The target was a DUF6916 domain-containing protein from Rhodothermales, possibly just one domain of it. The binding site lay across several β-strands and their adjoining loops, and the binder was a helical miniprotein of 70 residues.

Target sequence: MSTLSKREHFEGKEGMTLKVHLDEQTTAELTQIDYNDKSNEQVDGFSAVFEGPVDQAFDQDLHRVEHPDAGPGELFLVPVVGGDPQKRHYELTVANLKDKPPGGDTKGE

Starting binder: SVRDDLIETNLSFARDKFERNGEEFTEEVRARVRAGILEAMEKAEGNAQRTTIYAAKFVSKLIEELKRQQ

The two are predicted to dock like this:
Amino acid sequence: MSTLSKREHFEGKEGMTLKVHLDEQTTAELTQIDYNDKSNEQVDGFSAVFEGPVDQAFDQDLHRVEHPDAGPGELFLVPVVGGDPQKRHYELTVANLKDKPPGGDTKGE
Amino acid sequence: SVRDDLIETNLSFARDKFERNGEEFTEEVRARVRAGILEAMEKAEGNAQRTTIYAAKFVSKLIEELKRQQ
Repeated sequence: MSTLSKREHFEGKEGMTLKVHLDEQTTAELTQIDYNDKSNEQVDGFSAVFEGPVDQAFDQDLHRVEHPDAGPGELFLVPVVGGDPQKRHYELTVANLKDKPPGGDTKGE
Repeated sequence: SVRDDLIETNLSFARDKFERNGEEFTEEVRARVRAGILEAMEKAEGNAQRTTIYAAKFVSKLIEELKRQQ
């Protein structure tokens, strides 16, 4: 089971639904409602926000999910406050090093 | 540097989380978060995604602590 960390599975995917395994027989459906690019010179970073039902709340953890394009994987999901009090909200944060070597690290960034 | 860029990315994640939770991201809070990110980096041995996971856990805990103090 691998962590889903590719930008292409979340960028532009507002409205997409994920299944999150709460236990062996129960899943919750989350809908992606936001995406934010957090990349800089050497880090490919992004966050996404999901909403789900209040009656199937879960704590922050590494959760098993079914992504409609990527298939089964794991996501570290963190509960956050959202605008709609009738929903639970969860954030995914991803940071990957860019695949190209830095072009000289002289700026002390 | 990769280190500085990873710190900045994680500070940006933290700022967003504070704002979503209605908590002010003061200079004092930023310094605490930065220290937590550095600790997360050490635990993660420099791995970017593990750093980010550990930092997210730290930030969530800090926000809960600050809300209890209100």

All structures and binding outcomes here were predicted by computer, not measured. Each variant was made by mutating the baseline, the best binder so far, and was compared with it.

## Variant 1: position 5

Mutating Asp5 to Glu gave a predicted loss. In the binder's first helix, Asp5 had rested against the target's Asn40 and Gln42 and hydrogen-bonded to the Gln42 backbone. The longer glutamate traded that bond for one to Asn40, suggesting that this loop suited the shorter reach of aspartate.

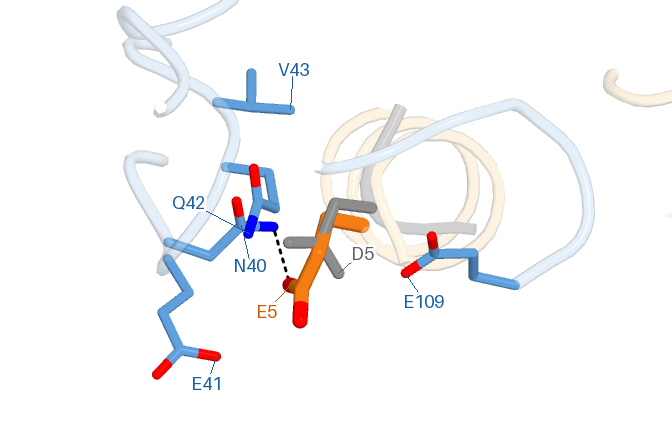
Asp5 to Glu, with the old side chain gray, the new one orange and target residues, including Asn40, Glu41 and Gln42, blue. Here and below, any dashes link polar atoms that lie close in one sampled model; the discussion ignores those that don't recur across predictions.

## Variant 2: positions 5, 16 and 17

Together, Asp5 to Ala, Asp16 to Ser and Lys17 to Trp came out far behind in the prediction. Ala5 kept only a backbone hydrogen bond to the target's Asn40, and Ser16 replaced a salt bridge to its Lys38 with a hydrogen bond. Trp17 left the target's Val80 for Val78, Thr93 and Glu91. The lost polar contacts may have outweighed the new ones, though the mutations' shares could not be separated here.

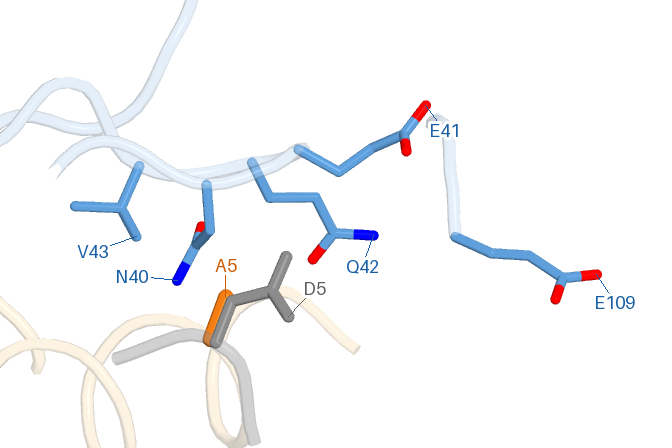
Asp5 to Ala beside target residues Asn40 through Val43.

## Variant 3: positions 4, 6 and 21

Asp4 to Ser, Leu6 to Val and Asn21 to Leu brought a predicted loss. Position 4 had no lasting target contact either way, and Leu21 added the target's Gly82 to an existing contact with Val81. Leu6 had sat against the target's Val43, which the shorter valine only grazed, so looser hydrophobic packing was a plausible cause.

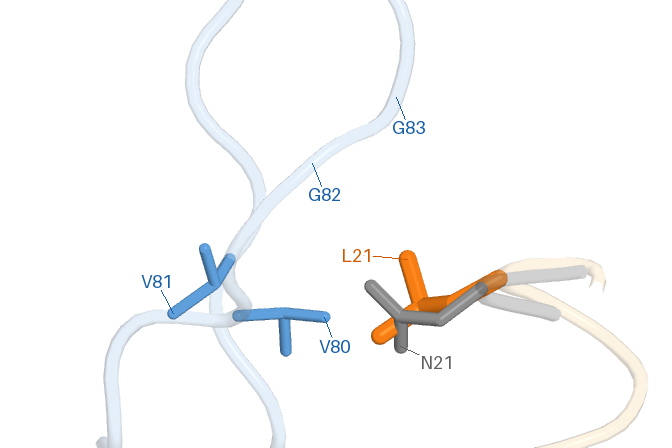
Asn21 to Leu near the target's Val81 and Gly82, with the old binder overlaid on the new pose.

## Variant 4: position 2

Val2 to Ile left the prediction essentially level. Both branched hydrophobic side chains lay against the target's Gln42 and Leu97, and the extra carbon found no new partner. The mutation was not retained.

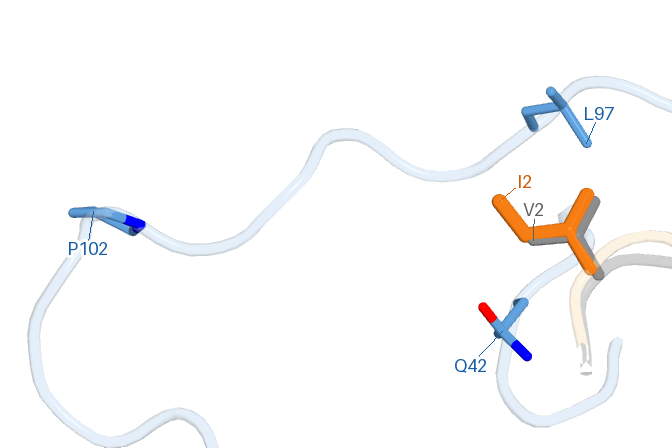
Val2 to Ile with the target's Gln42 and Leu97.

## Variant 5: positions 4, 13 and 64

With Asp4 to Glu, Phe13 to Leu and Glu64 to Ala, the binder fell behind in the prediction. Of these positions, only 13 steadily touched the target. Its ring had spanned the target's Lys38, Phe46, Ser47, Thr93 and Val94, whereas leucine missed Phe46 and Val94. The smaller side chain probably left this patch underfilled.

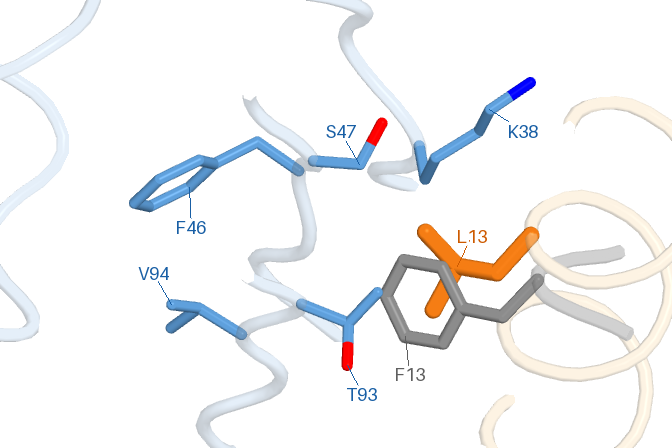
Phe13 to Leu among the target's Lys38, Phe46, Ser47, Thr93 and Val94.

## Variant 6: positions 9, 21 and 49

A predicted loss followed Thr9 to Tyr, Asn21 to Met and Gln49 to Tyr. The binder settled into a different pose. Thr9's hydrogen bonds to the target's Lys38 backbone and Asn40 disappeared, and Met21 had no steady partner. Position 49 gave up a backbone hydrogen bond with the target's Ala95 for contacts around its Phe76. Bulky tyrosines may have been hard to accommodate in the original pose.

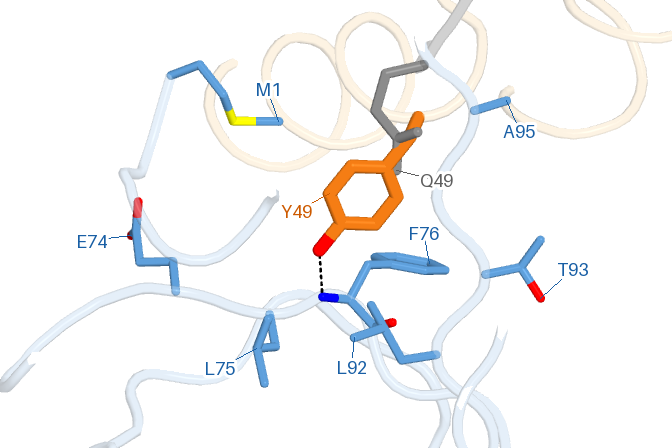
Gln49 to Tyr with target residues including Phe76, Leu92 and Ala95.

## Variant 7: position 5

Asp5 to Ala, now alone, came out behind in the prediction. Alanine removed a negative charge near the target's Glu41, but also the side-chain hydrogen bond to its Gln42 backbone and the packing against Asn40. Binder Thr9 lost its bond to the target's Lys38 backbone too. As with glutamate, the result pointed to a close fit between aspartate and this loop.

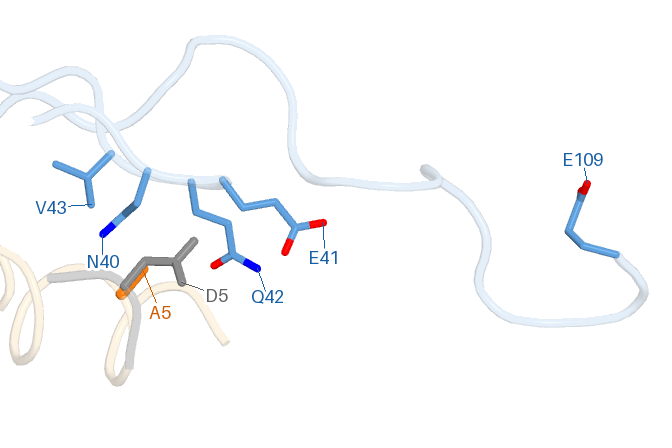
Asp5 to Ala near the target's Asn40, Glu41 and Gln42.

## Variant 8: position 60

Ser60 to Trp made no appreciable difference to the prediction and was not kept. In the binder's third helix, serine had hydrogen-bonded to the target's Gln60. Tryptophan instead lay across that residue and the target's Val78 and Pro79, perhaps making up in packing for the missing bond.

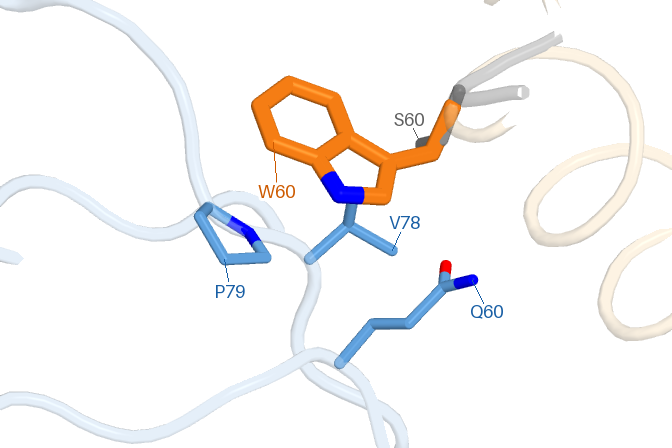
Ser60 to Trp with the target's Gln60, Val78 and Pro79.

## Variant 9: position 9

Thr9 to Asp produced a large predicted loss. Threonine had combined hydrogen bonds to the target's Lys38 backbone and Asn40 with packing against its Val43. Aspartate made no lasting contact, and the pose changed. A carboxylate, costly to bury and unable to donate a hydrogen bond, was probably a poor substitute for threonine's hydroxyl and methyl groups.

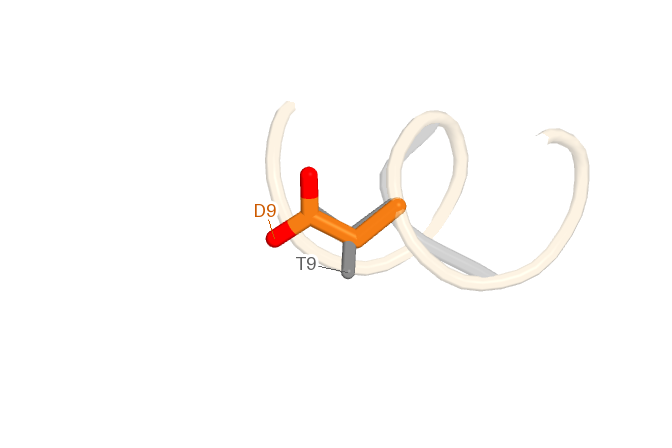
Thr9 to Asp, with the old binder overlaid on the new pose and no target residue near enough to draw.

## Variant 10: positions 2, 28 and 60

Val2 to Ile, Glu28 to Asp and Ser60 to Thr came out ahead in the prediction, and all three entered the baseline. Ile2 kept the same partners, while position 28, in the second helix, had none that lasted. Thr60 preserved the hydrogen bond to the target's Gln60 and added packing against it. Since Ile2 alone had been neutral, threonine's extra methyl was a plausible contributor, although that mutation was not tested separately.

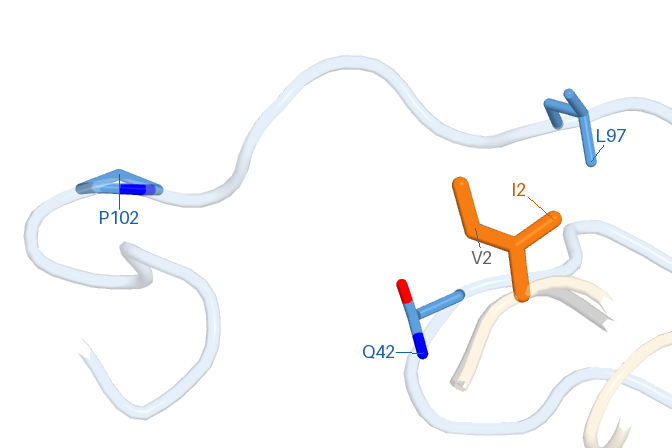
Val2 to Ile beside the target's Gln42, Leu97 and Pro102.

## Variant 11: positions 2, 6 and 60

Combining Ile2 to Val, Leu6 to Lys and Thr60 to Lys led to a predicted loss. Val2 held the same contacts, and position 6 moved from brushing the target's Val43 and Ala95 to leaning on its Leu97. Lys60 reached the target's Val78 and Pro79 but lost the hydrogen bond to its Gln60. Both lysines brought charge near hydrophobic surface, which may have been costly.

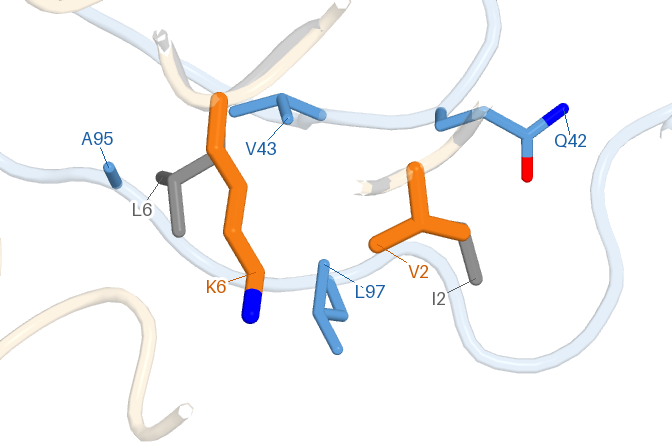
Ile2 to Val and Leu6 to Lys with the target's Gln42, Val43, Ala95 and Leu97.

## Variant 12: position 53

Ile53 to Leu trailed the baseline in the prediction. Both isomers rested on the target's Phe76, so the contacts did not explain the difference.

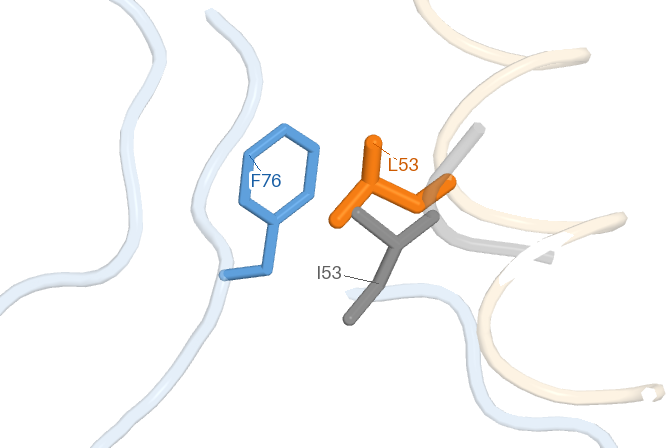
Ile53 to Leu next to the target's Phe76.

## Variant 13: positions 13, 21 and 67

For Phe13 to Leu, Asn21 to Gln and Lys67 to Gly, the predicted loss was large. Leu13 again failed to reach the target's Phe46 and Val94. Gln21 gained a hydrogen bond to the target's Val81 backbone, while Gly67 lost a faint contact with that residue. A second setback with Leu13 supported a role for the aromatic ring, though glycine may also have destabilized the third helix.

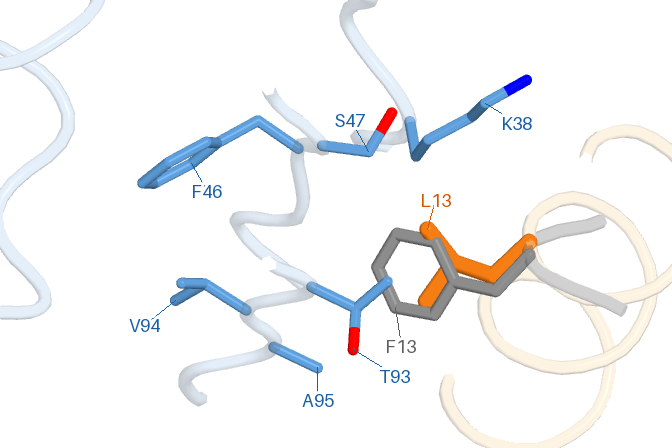
Phe13 to Leu with target residues including Phe46, Thr93 and Val94.

## Variant 14: position 60

Thr60 to Asn ended far behind in the prediction. Threonine's hydrogen bond and packing with the target's Gln60 gave way to glancing contacts with its Gln60, Val78 and Pro79. Unlike tryptophan earlier, asparagine apparently offered little in return for the lost bond.

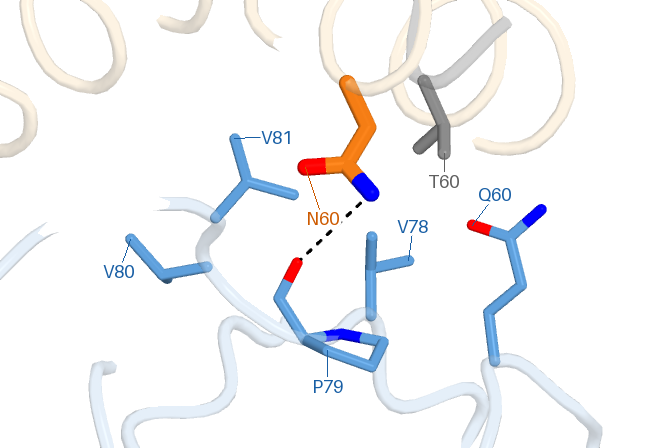
Thr60 to Asn near the target's Gln60, Val78 and Pro79.

## Variant 15: positions 5, 12 and 17

Asp5 to Glu, Ser12 to Asp and Lys17 to Val resulted in a large predicted loss. Each removed a polar link to the target: Glu5 again exchanged the Gln42 backbone bond for one to Asn40, Asp12 lost serine's hydrogen bond to Lys38, and Val17 lost the baseline's salt bridge to Glu91. Despite their opposite charges, binder Asp12 and target Lys38 formed no salt bridge. The costs may have accumulated.

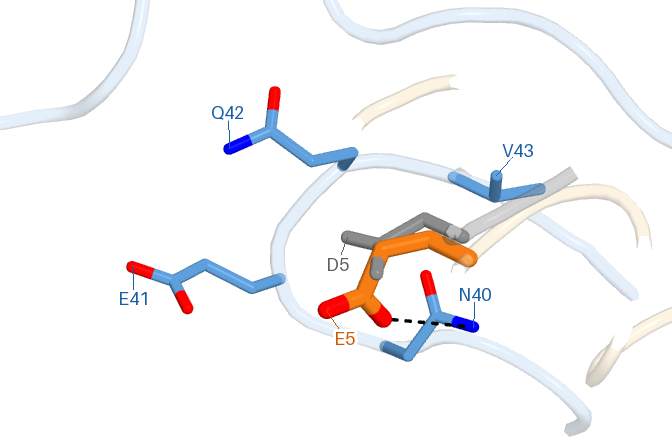
Asp5 to Glu beside target residues Asn40 through Val43.

## Variant 16: position 56

Ala56 to Met yielded a predicted gain and joined the baseline. Alanine had only skimmed the target's Gln60, Phe76, Val78 and Thr93, and methionine did likewise, without Val78. Elsewhere, binder Ala48 gained contact with the target's Asn96. The longer, flexible side chain may have adjusted the seating of the third helix, but its own contacts did not account for the gain.

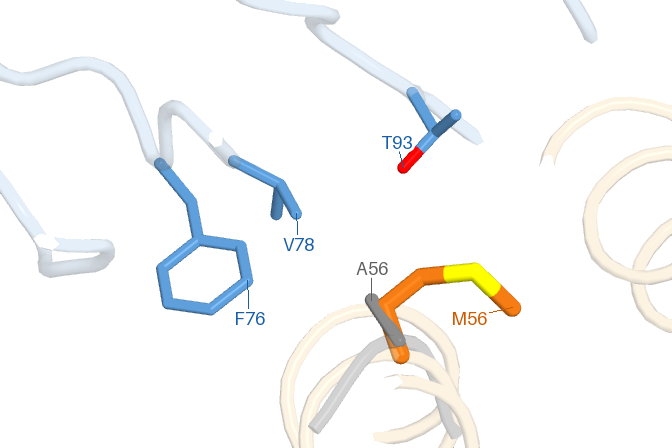
Ala56 to Met with the target's Phe76, Val78 and Thr93.

## The resulting binder

The best design was variant 16, carrying Val2 to Ile, Glu28 to Asp, Ala56 to Met and Ser60 to Thr. It came out far ahead of the starting binder in the prediction, with a confidently modelled interface.

Final binder: SIRDDLIETNLSFARDKFERNGEEFTEDVRARVRAGILEAMEKAEGNAQRTTIYAMKFVTKLIEELKRQQ

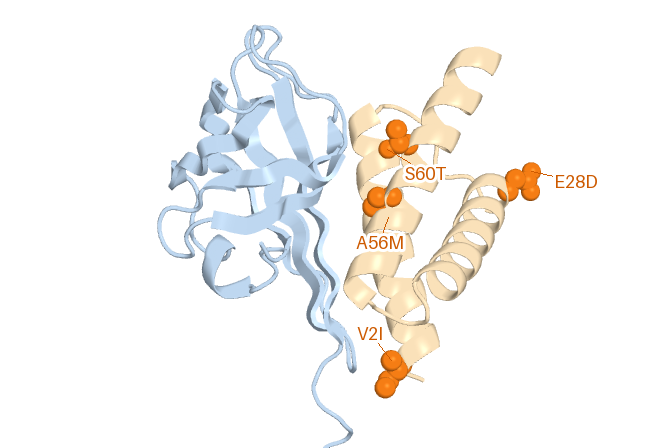
The final complex, with the target pale blue, the binder pale orange and side chains that differ from the start as orange spheres.

Along the binder's first helix, the predictions favored aspartate at 5 and threonine at 9, short polar side chains that hydrogen-bonded to the target's loop around Asn40. The best design flanked these with hydrophobic residues: Ile2 against the target's Leu97, Leu6 against its Val43, and Phe13 reaching its Phe46 and Val94. Binder Ser12 and Asp16 engaged the target's Lys38, while binder Lys17 and Arg20 supplied positive charge for its Glu91 and Asp34. The evidence for positions 6, 12, 13, 16 and 17 came only from combined mutations, and Arg20 was never varied.

Along the third helix, the predictions favored isoleucine at 53 against the target's Phe76, methionine over alanine at 56, and threonine at 60 to both bond with and pack against the target's Gln60. They disfavored lengthening or trimming binder Asp5, aspartate at 9, leucine at 53 and asparagine at 60, as well as combinations that shrank Phe13 or removed the salt bridges.